Interviewer: Which surface of the target does this nanobody cover? Here are the starting sequences.

Target, a TfoX N-terminal domain-containing protein: MVYSEDLAERIRAALGPRAPFDERKMFGGIAFLVNTHMALGVTRDDLMVRVGKDGTDAALGRGGTVMEMGGRAMTGMILVDGAQVADPDELDAWVATAVEHALTEPAKVKKPRKG

Starting nanobody: EVQLVESGGGVVQPGGSLRLSCAASGFTLSDNTMYWYRQAAGIERELIASINPGGRTFYVDSVKGRFTISRDNSENTMYLQMNSLRAEDTGLYYCARLKVDGYDPDEGITRYKIYWGQGTLVTVSS

Modelled complex:
């Protein structure tokens, strides 16, 4: 495993009361989906938070940084240092932000399988 | 039938102790991450403690050192020992189960849902 199971369990505890959720293991991490959208994740010891484009400036002011993949910015995706979210109040606040954003987006429609 | 039934709530003076129970039926408690939450009037339910299948526990700072979560797997029951109770501990106490609710093999997704008991009332008053 290349991600913190302790942080993942703390996310489950904070997320479960707020919304039904799915999780998906990914290379190097785990993602938590709300309303069909990725809301949160763990990579190594750090928290990934989806806040959307409109939520990005506020998230940067709260100590987050824009997440990059392959040298490209992932618009609306924020990385929060694990040390910051060792504080459970900080983690809960980020979880609430992520859930609120995910619930504002239309649910994705799964394509039918061909016969 | 899957059920979570809390018991052991009551009225106690500040500094006193109570032991809450969460009896589970319809599933094996020790195979699941289990939680204690509480809800004071006018606020959201708050997580206070958890125990995972491996027996690892977590406590929020406001109860750490005063509350102890445990389980008895032969009785399929989880407990919350609450010591040094304070007025701010007054509230409705719930146990909760985080349950796998499905798996989508096409997406590689595990679906989760939280299930609640009905709660047991704890009142700490002089």
């Amino acid at each position: 495993m290349v991600y913190s199971e302790d942080l993942a369990e703390r996310i489950r505890a904070a997320l479960g009361p707020r919304a039904p959720f799915d999780e998906r293991k990914m290379f190097g991490g785990i993602a938590f989906l709300v309303n069909t959208h990725m809301a949160l994740g763990v990579t190594r010891d750090d928290l990934m938070v989806r806040v959307g484009k409109d939520g990005t400036d506020a998230a940067l002011g709260r100590g987050g940084t824009v997440m990059e993949m392959g040298g490209r910015a992932m618009t609306g995706m924020i990385l929060v240092d694990g040390a910051q979210v060792a504080d459970p109040d900080e983690l809960d606040a980020w979880v609430a932000t992520a859930v609120e954003h995910a619930l504002t987006e239309p649910a994705k429609v799964k394509k039918p399988r061909k016969g | 039938e899957v059920q979570l039934v809390e018991s052991g709530g009551g009225v106690v003076q500040p500094g006193g102790s109570l032991r809450l129970s969460c009896a589970a039926s319809g599933f094996t408690l020790s195979d699941n991450t289990m939680y204690w939450y509480r809800q004071a009037a006018g606020i959201e339910r708050e997580l206070i403690a958890s125990i995972n299948p491996g027996g690892r526990t977590f406590y929020v700072d406001s109860v750490k050192g005063r509350f102890t979560i445990s389980r008895d797997n032969s009785e399929n029951t989880m407990y919350l020992q609450m010591n040094s109770l304070r007025a701010e501990d007054t509230g409705l106490y719930y146990c909760a189960r985080l349950k796998v609710d499905g798996y989508d093999p096409d997406e590689g997704i595990t679906r989760y849902k939280i299930y609640w008991g009905q709660g047991t009332l704890v009142t700490v008053s002089s």

Designer: The site spans a helical stretch, the neighbouring strand and nearby loops. Every structure here is predicted, and every binding outcome is computed from those structures rather than measured. Numbering is sequential along each chain, with no antibody scheme. Each design is compared with the best so far, the template.

Interviewer: How does the T33->I/L98->I/T110->I design bind compared with the starting template?

Designer: More weakly, the prediction says. It puts isoleucine at one CDR1 position and two in CDR3. Neither nanobody is placed reliably on the target, so contacts cannot explain the result.

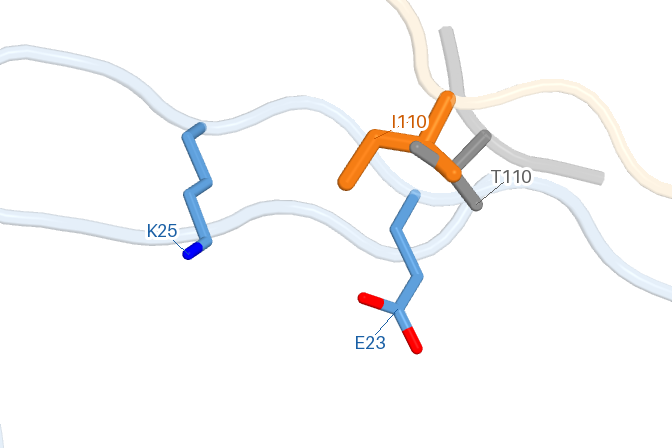
The T110->I substitution, old side chain in gray and new in orange, with target E23 and K25 in blue. Only one of the repeated predictions is pictured each time, with dashes for its possible hydrogen bonds; a bond that most other predictions lack is treated as absent in the text.

Interviewer: After L98->R, does the nanobody bind more or less avidly?

Designer: Less avidly, it seems from the modelling. A hydrophobic CDR3 side chain becomes charged, but with the placement still uncertain I cannot say what it meets. The starting template stays.

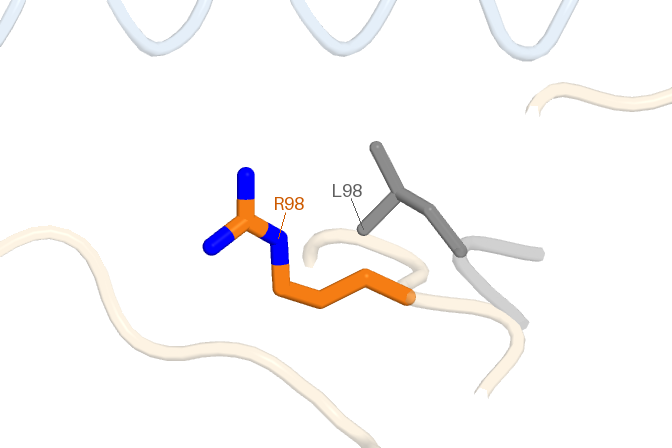
L98->R, with the old binder laid onto the new pose and no target residue close enough to draw.

Interviewer: Is T33->D/Y35->L/R56->Y likely to gain or lose affinity?

Designer: It is predicted to lose affinity. CDR1 gains an acid and loses an aromatic ring, while CDR2 gives up a positive charge. There are no dependable contacts to interpret, and none of these substitutions is kept.

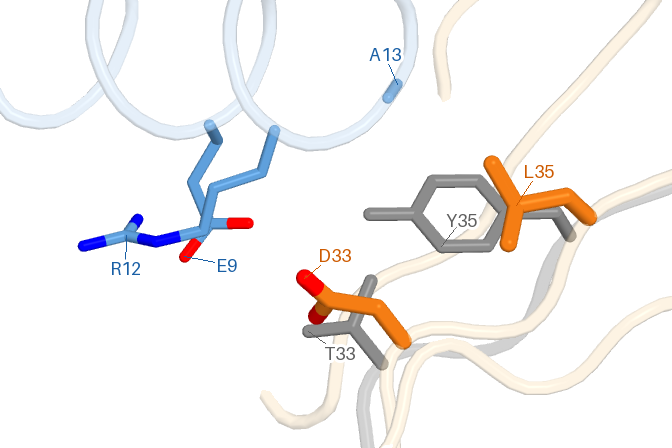
Y35->L and T33->D, with target E9, R12 and A13.

Interviewer: Is F58->R an upgrade?

Designer: Yes, a large predicted upgrade. Where the template has no settled position, this design docks convincingly. R58 in CDR2 forms a salt bridge with target D6 and rests against target R10, despite their like charges. Phenylalanine cannot pair with an acid, so the new charge plausibly anchors the nanobody on the helix. This becomes the template.

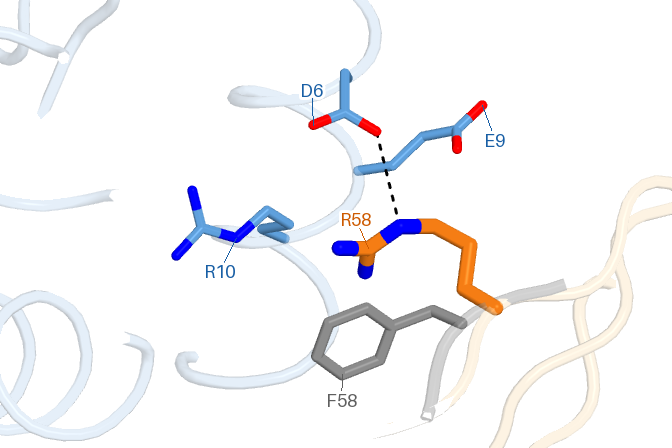
F58->R, with target D6, E9 and R10.

Interviewer: Say L98->I goes in alone. Gain, loss or no real change?

Designer: A large computed loss. The template's L98 lies against target R12 and F21, bridging helix and strand, whereas the isoleucine design no longer docks reliably. The side chains are equal in size, but isoleucine branches nearer the backbone, so shape probably matters here. Leucine stays.

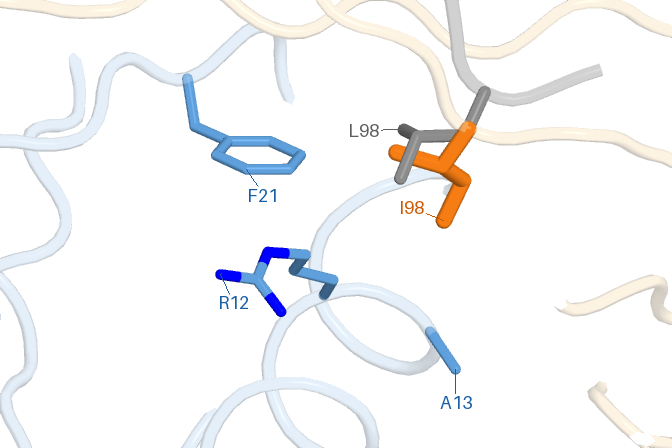
L98->I, with target R12, A13 and F21.

Interviewer: How does Y35->F/E107->V/T110->L compare with the template?

Designer: It is expected to bind more weakly. In CDR1, F35 keeps tyrosine's contact with target A13. In CDR3, V107 retains the backbone hydrogen bond to target R24 but loses glutamate's salt bridge to it. L110 keeps its backbone bond with target E23 and adds packing there. Elsewhere, binder Y112 gains a hydrogen bond to that E23, and binder L47 leaves target A13. The lost charge pair may contribute, but it is not tested alone. The template stands.

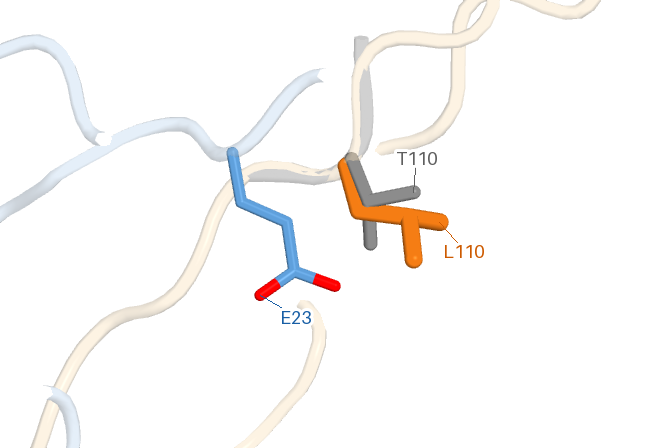
T110->L, with target E23.

Interviewer: With T110->F, is binding more or less avid?

Designer: Far less avid, by the prediction. The template's T110 bonds backbone to backbone with target E23, and with phenylalanine no trustworthy arrangement emerges. A bulky ring may keep CDR3 from lying along the strand, so threonine remains.

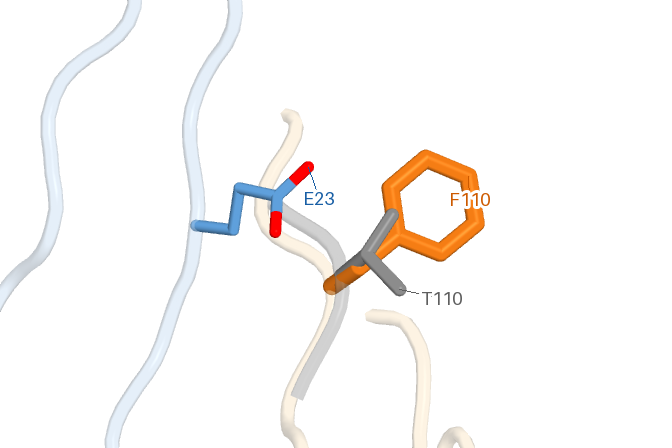
T110->F, with target E23.

Interviewer: Would T110->I on its own gain or lose affinity?

Designer: It is expected to lose affinity. The backbone bond to target E23 survives, and binder Y112 gains a hydrogen bond to the same residue, so the contacts do not explain the drop. Isoleucine is branched like threonine but larger and without a hydroxyl, which suggests a preference for something small and polar. The template is unchanged.

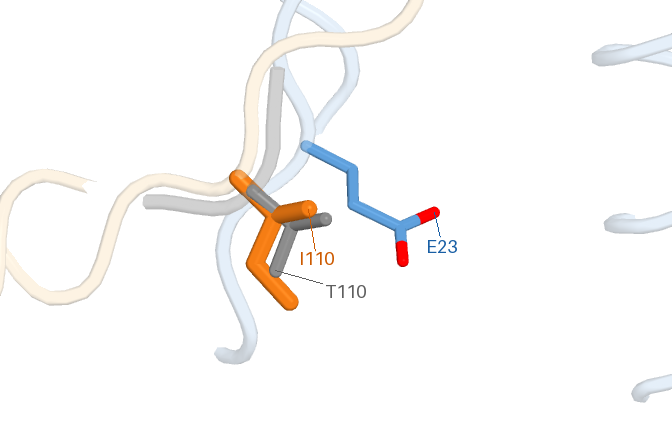
T110->I, with target E23.

Interviewer: Does I114->M count as an upgrade?

Designer: Yes, a modelled upgrade. At this CDR3 position both side chains sit against target G16 and P17. Flexible, unbranched methionine may fit that surface more comfortably, though the contacts give no clear reason, and binder R56 even loses a salt bridge with target D6. M114 joins R58 in the template.

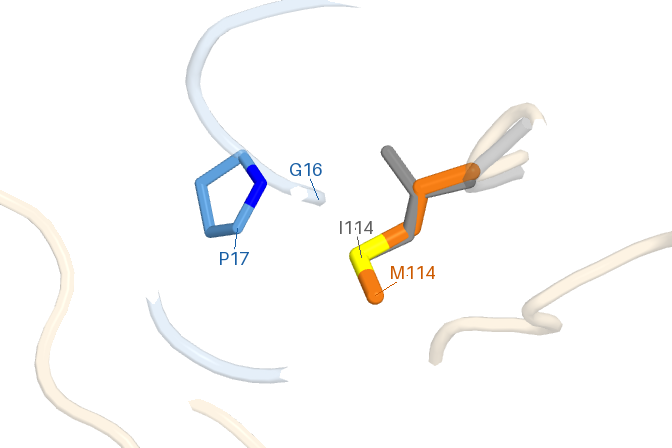
I114->M, with target G16 and P17.

Interviewer: Suppose the binder takes G108->R/I109->T/K113->I. Gain, loss or neither?

Designer: A predicted gain. All three are in CDR3. I109 lies against target D22 and R24, and T109 adds E23 between them, so a smaller, polar side chain may suit this charged strand. G108 grazes target E23, R24 and K25, and R108 just the first two. Position 113 only brushes target P20, before and after. No single substitution can take the credit, and all three enter the template.

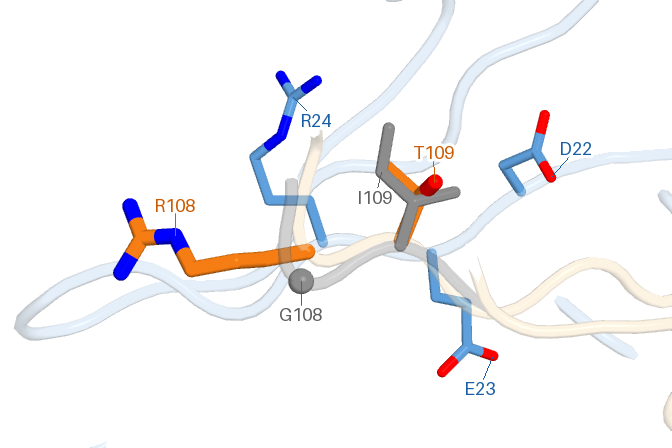
I109->T and G108->R, with target D22, E23 and R24.

Interviewer: How does L98->V/R108->N/Y112->F bind relative to that template?

Designer: Much more weakly in the prediction, and the nanobody shifts. V98 loses target R12 and only skims F21, while N108 just grazes target R24. F112 still meets target F21, but without tyrosine's backbone bond to it or its packing on E23. In the binder framework, E44 parts from its salt-bridge partner, target R18, and from the like-charged D92, while L47 leaves target A13. A backbone bond needs no side-chain hydroxyl, so its loss probably reflects the shift. The blame cannot be divided, and the template stays.

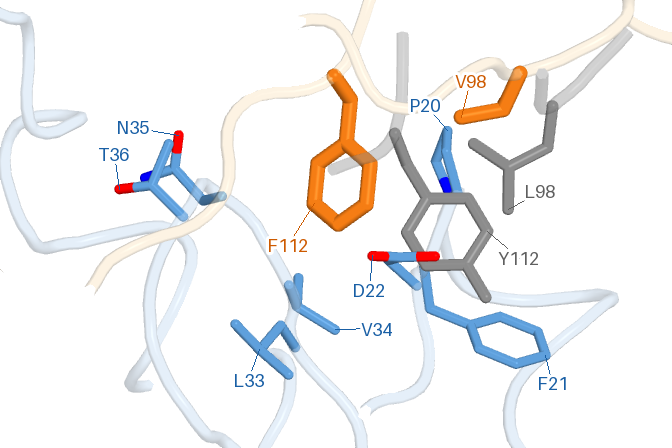
Y112->F and L98->V, with the old binder laid onto the new pose and target residues including P20, F21 and D22.

Interviewer: After R58->K, is binding more or less avid?

Designer: Apparently neither; computed binding looks about the same. R58 packs against target D6 and forms a salt bridge with it. Lysine loses the packing but pairs with both D6 and E9 on the target, and binder R56 also reaches E9. Positive charge seems to be what this acidic patch needs. The template keeps arginine.

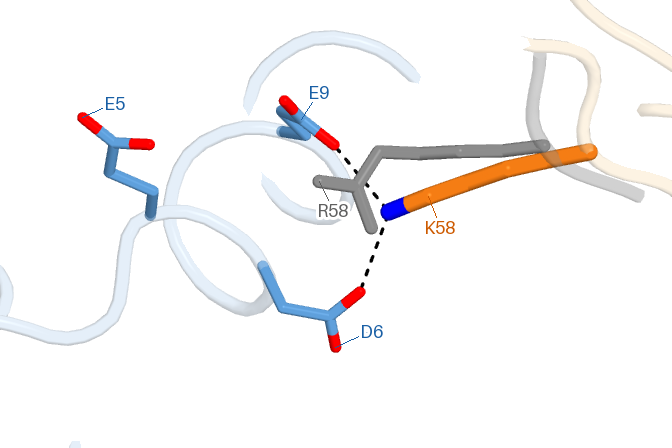
R58->K, with target E5, D6 and E9.

Interviewer: Is Y112->E likely to gain or lose affinity?

Designer: It is predicted to lose a great deal. Y112 pairs its backbone with target F21 and lies against F21 and E23, whereas the glutamate design has no credible placement. Removing the ring and putting an acid near target D22 and E23 could both hurt. Tyrosine stays.

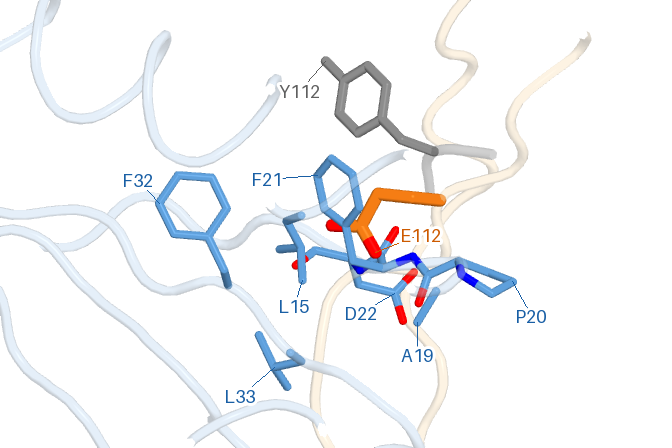
Y112->E, with the variant laid onto the earlier design's pose and target residues including P20, F21 and D22.

Interviewer: Is L98->Y an upgrade?

Designer: No, a predicted downgrade. Tyrosine keeps leucine's contacts with target R12 and F21 and adds hydrogen bonds to the backbone of target R12 and G16. Binder R56 regains target D6, and binder W116 meets G16. These additions do not explain a loss, though the larger side chain may fit with some strain. The template retains leucine.

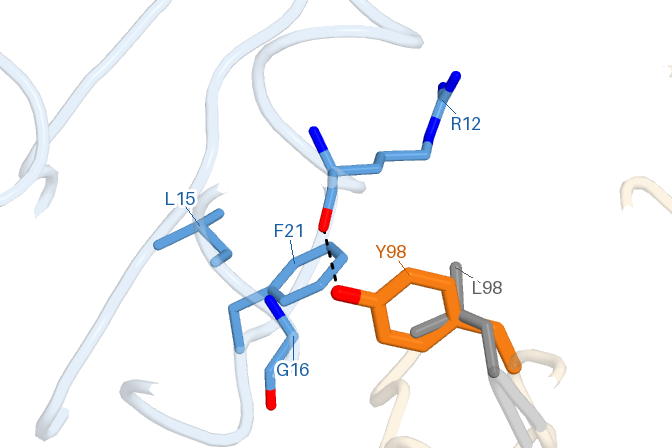
L98->Y, with target R12, L15, G16 and F21.

Interviewer: Say the substitution is T109->Y. Gain, loss or no real change?

Designer: A computed loss. Threonine spans target D22, E23 and R24, while tyrosine touches only R24. Binder D104 also loses its salt bridge with target K110, and binder E107 its backbone bond to target R24. The ring probably displaces this part of CDR3, and it is not kept.

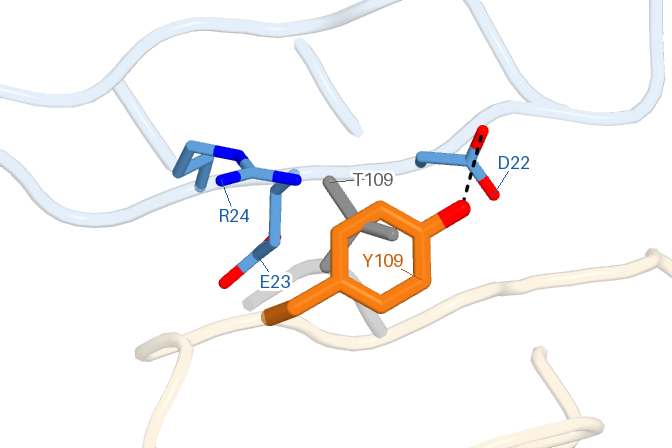
T109->Y, with target D22, E23 and R24.

Interviewer: Which design ranks highest overall?

Designer: The one carrying F58->R/G108->R/I109->T/K113->I/I114->M. It is predicted to bind far better than the start, with a confidently modelled interface.

Its sequence: EVQLVESGGGVVQPGGSLRLSCAASGFTLSDNTMYWYRQAAGIERELIASINPGGRTRYVDSVKGRFTISRDNSENTMYLQMNSLRAEDTGLYYCARLKVDGYDPDERTTRYIMYWGQGTLVTVSS

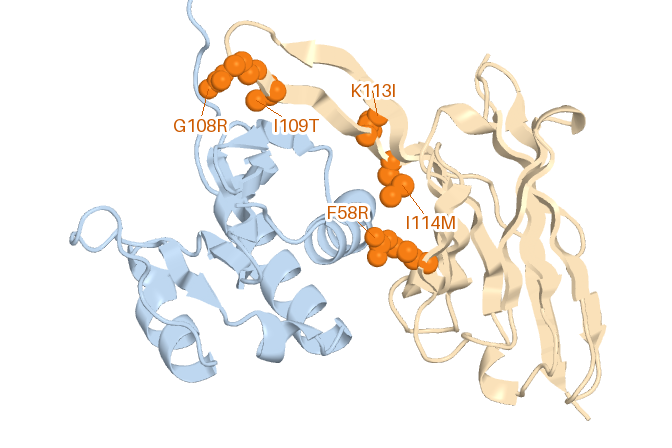
The whole final complex, target in pale blue and binder in pale orange, with side chains that differ from the start as orange spheres.

Interviewer: What does this target want from a binder?

Designer: The predictions favor arginine or lysine at binder position 58, facing target D6. They favor leucine at 98, against target R12 and F21, and methionine over isoleucine at 114, on target G16 and P17. Along the strand they favor threonines at 109 and 110 and tyrosine at 112, the latter two bonding through their backbones to target E23 and F21 respectively.

Charge pairs surround these contacts: binder D104 and D106 with target K110, D106 also with target R113, binder E107 with target R24, R111 with target D22, and E44 with target R18. Binder Y35, Y37, L47 and W116 cover target A13 and P17. None of these supporting positions is varied alone, so their importance is less certain.

The predictions disfavor isoleucine, arginine or tyrosine at 98, larger hydrophobic side chains at 110, tyrosine at 109 and glutamate at 112. They appear to reward matched charges and a CDR3 that fits closely along the strand, and extra contacts alone do not ensure a better design.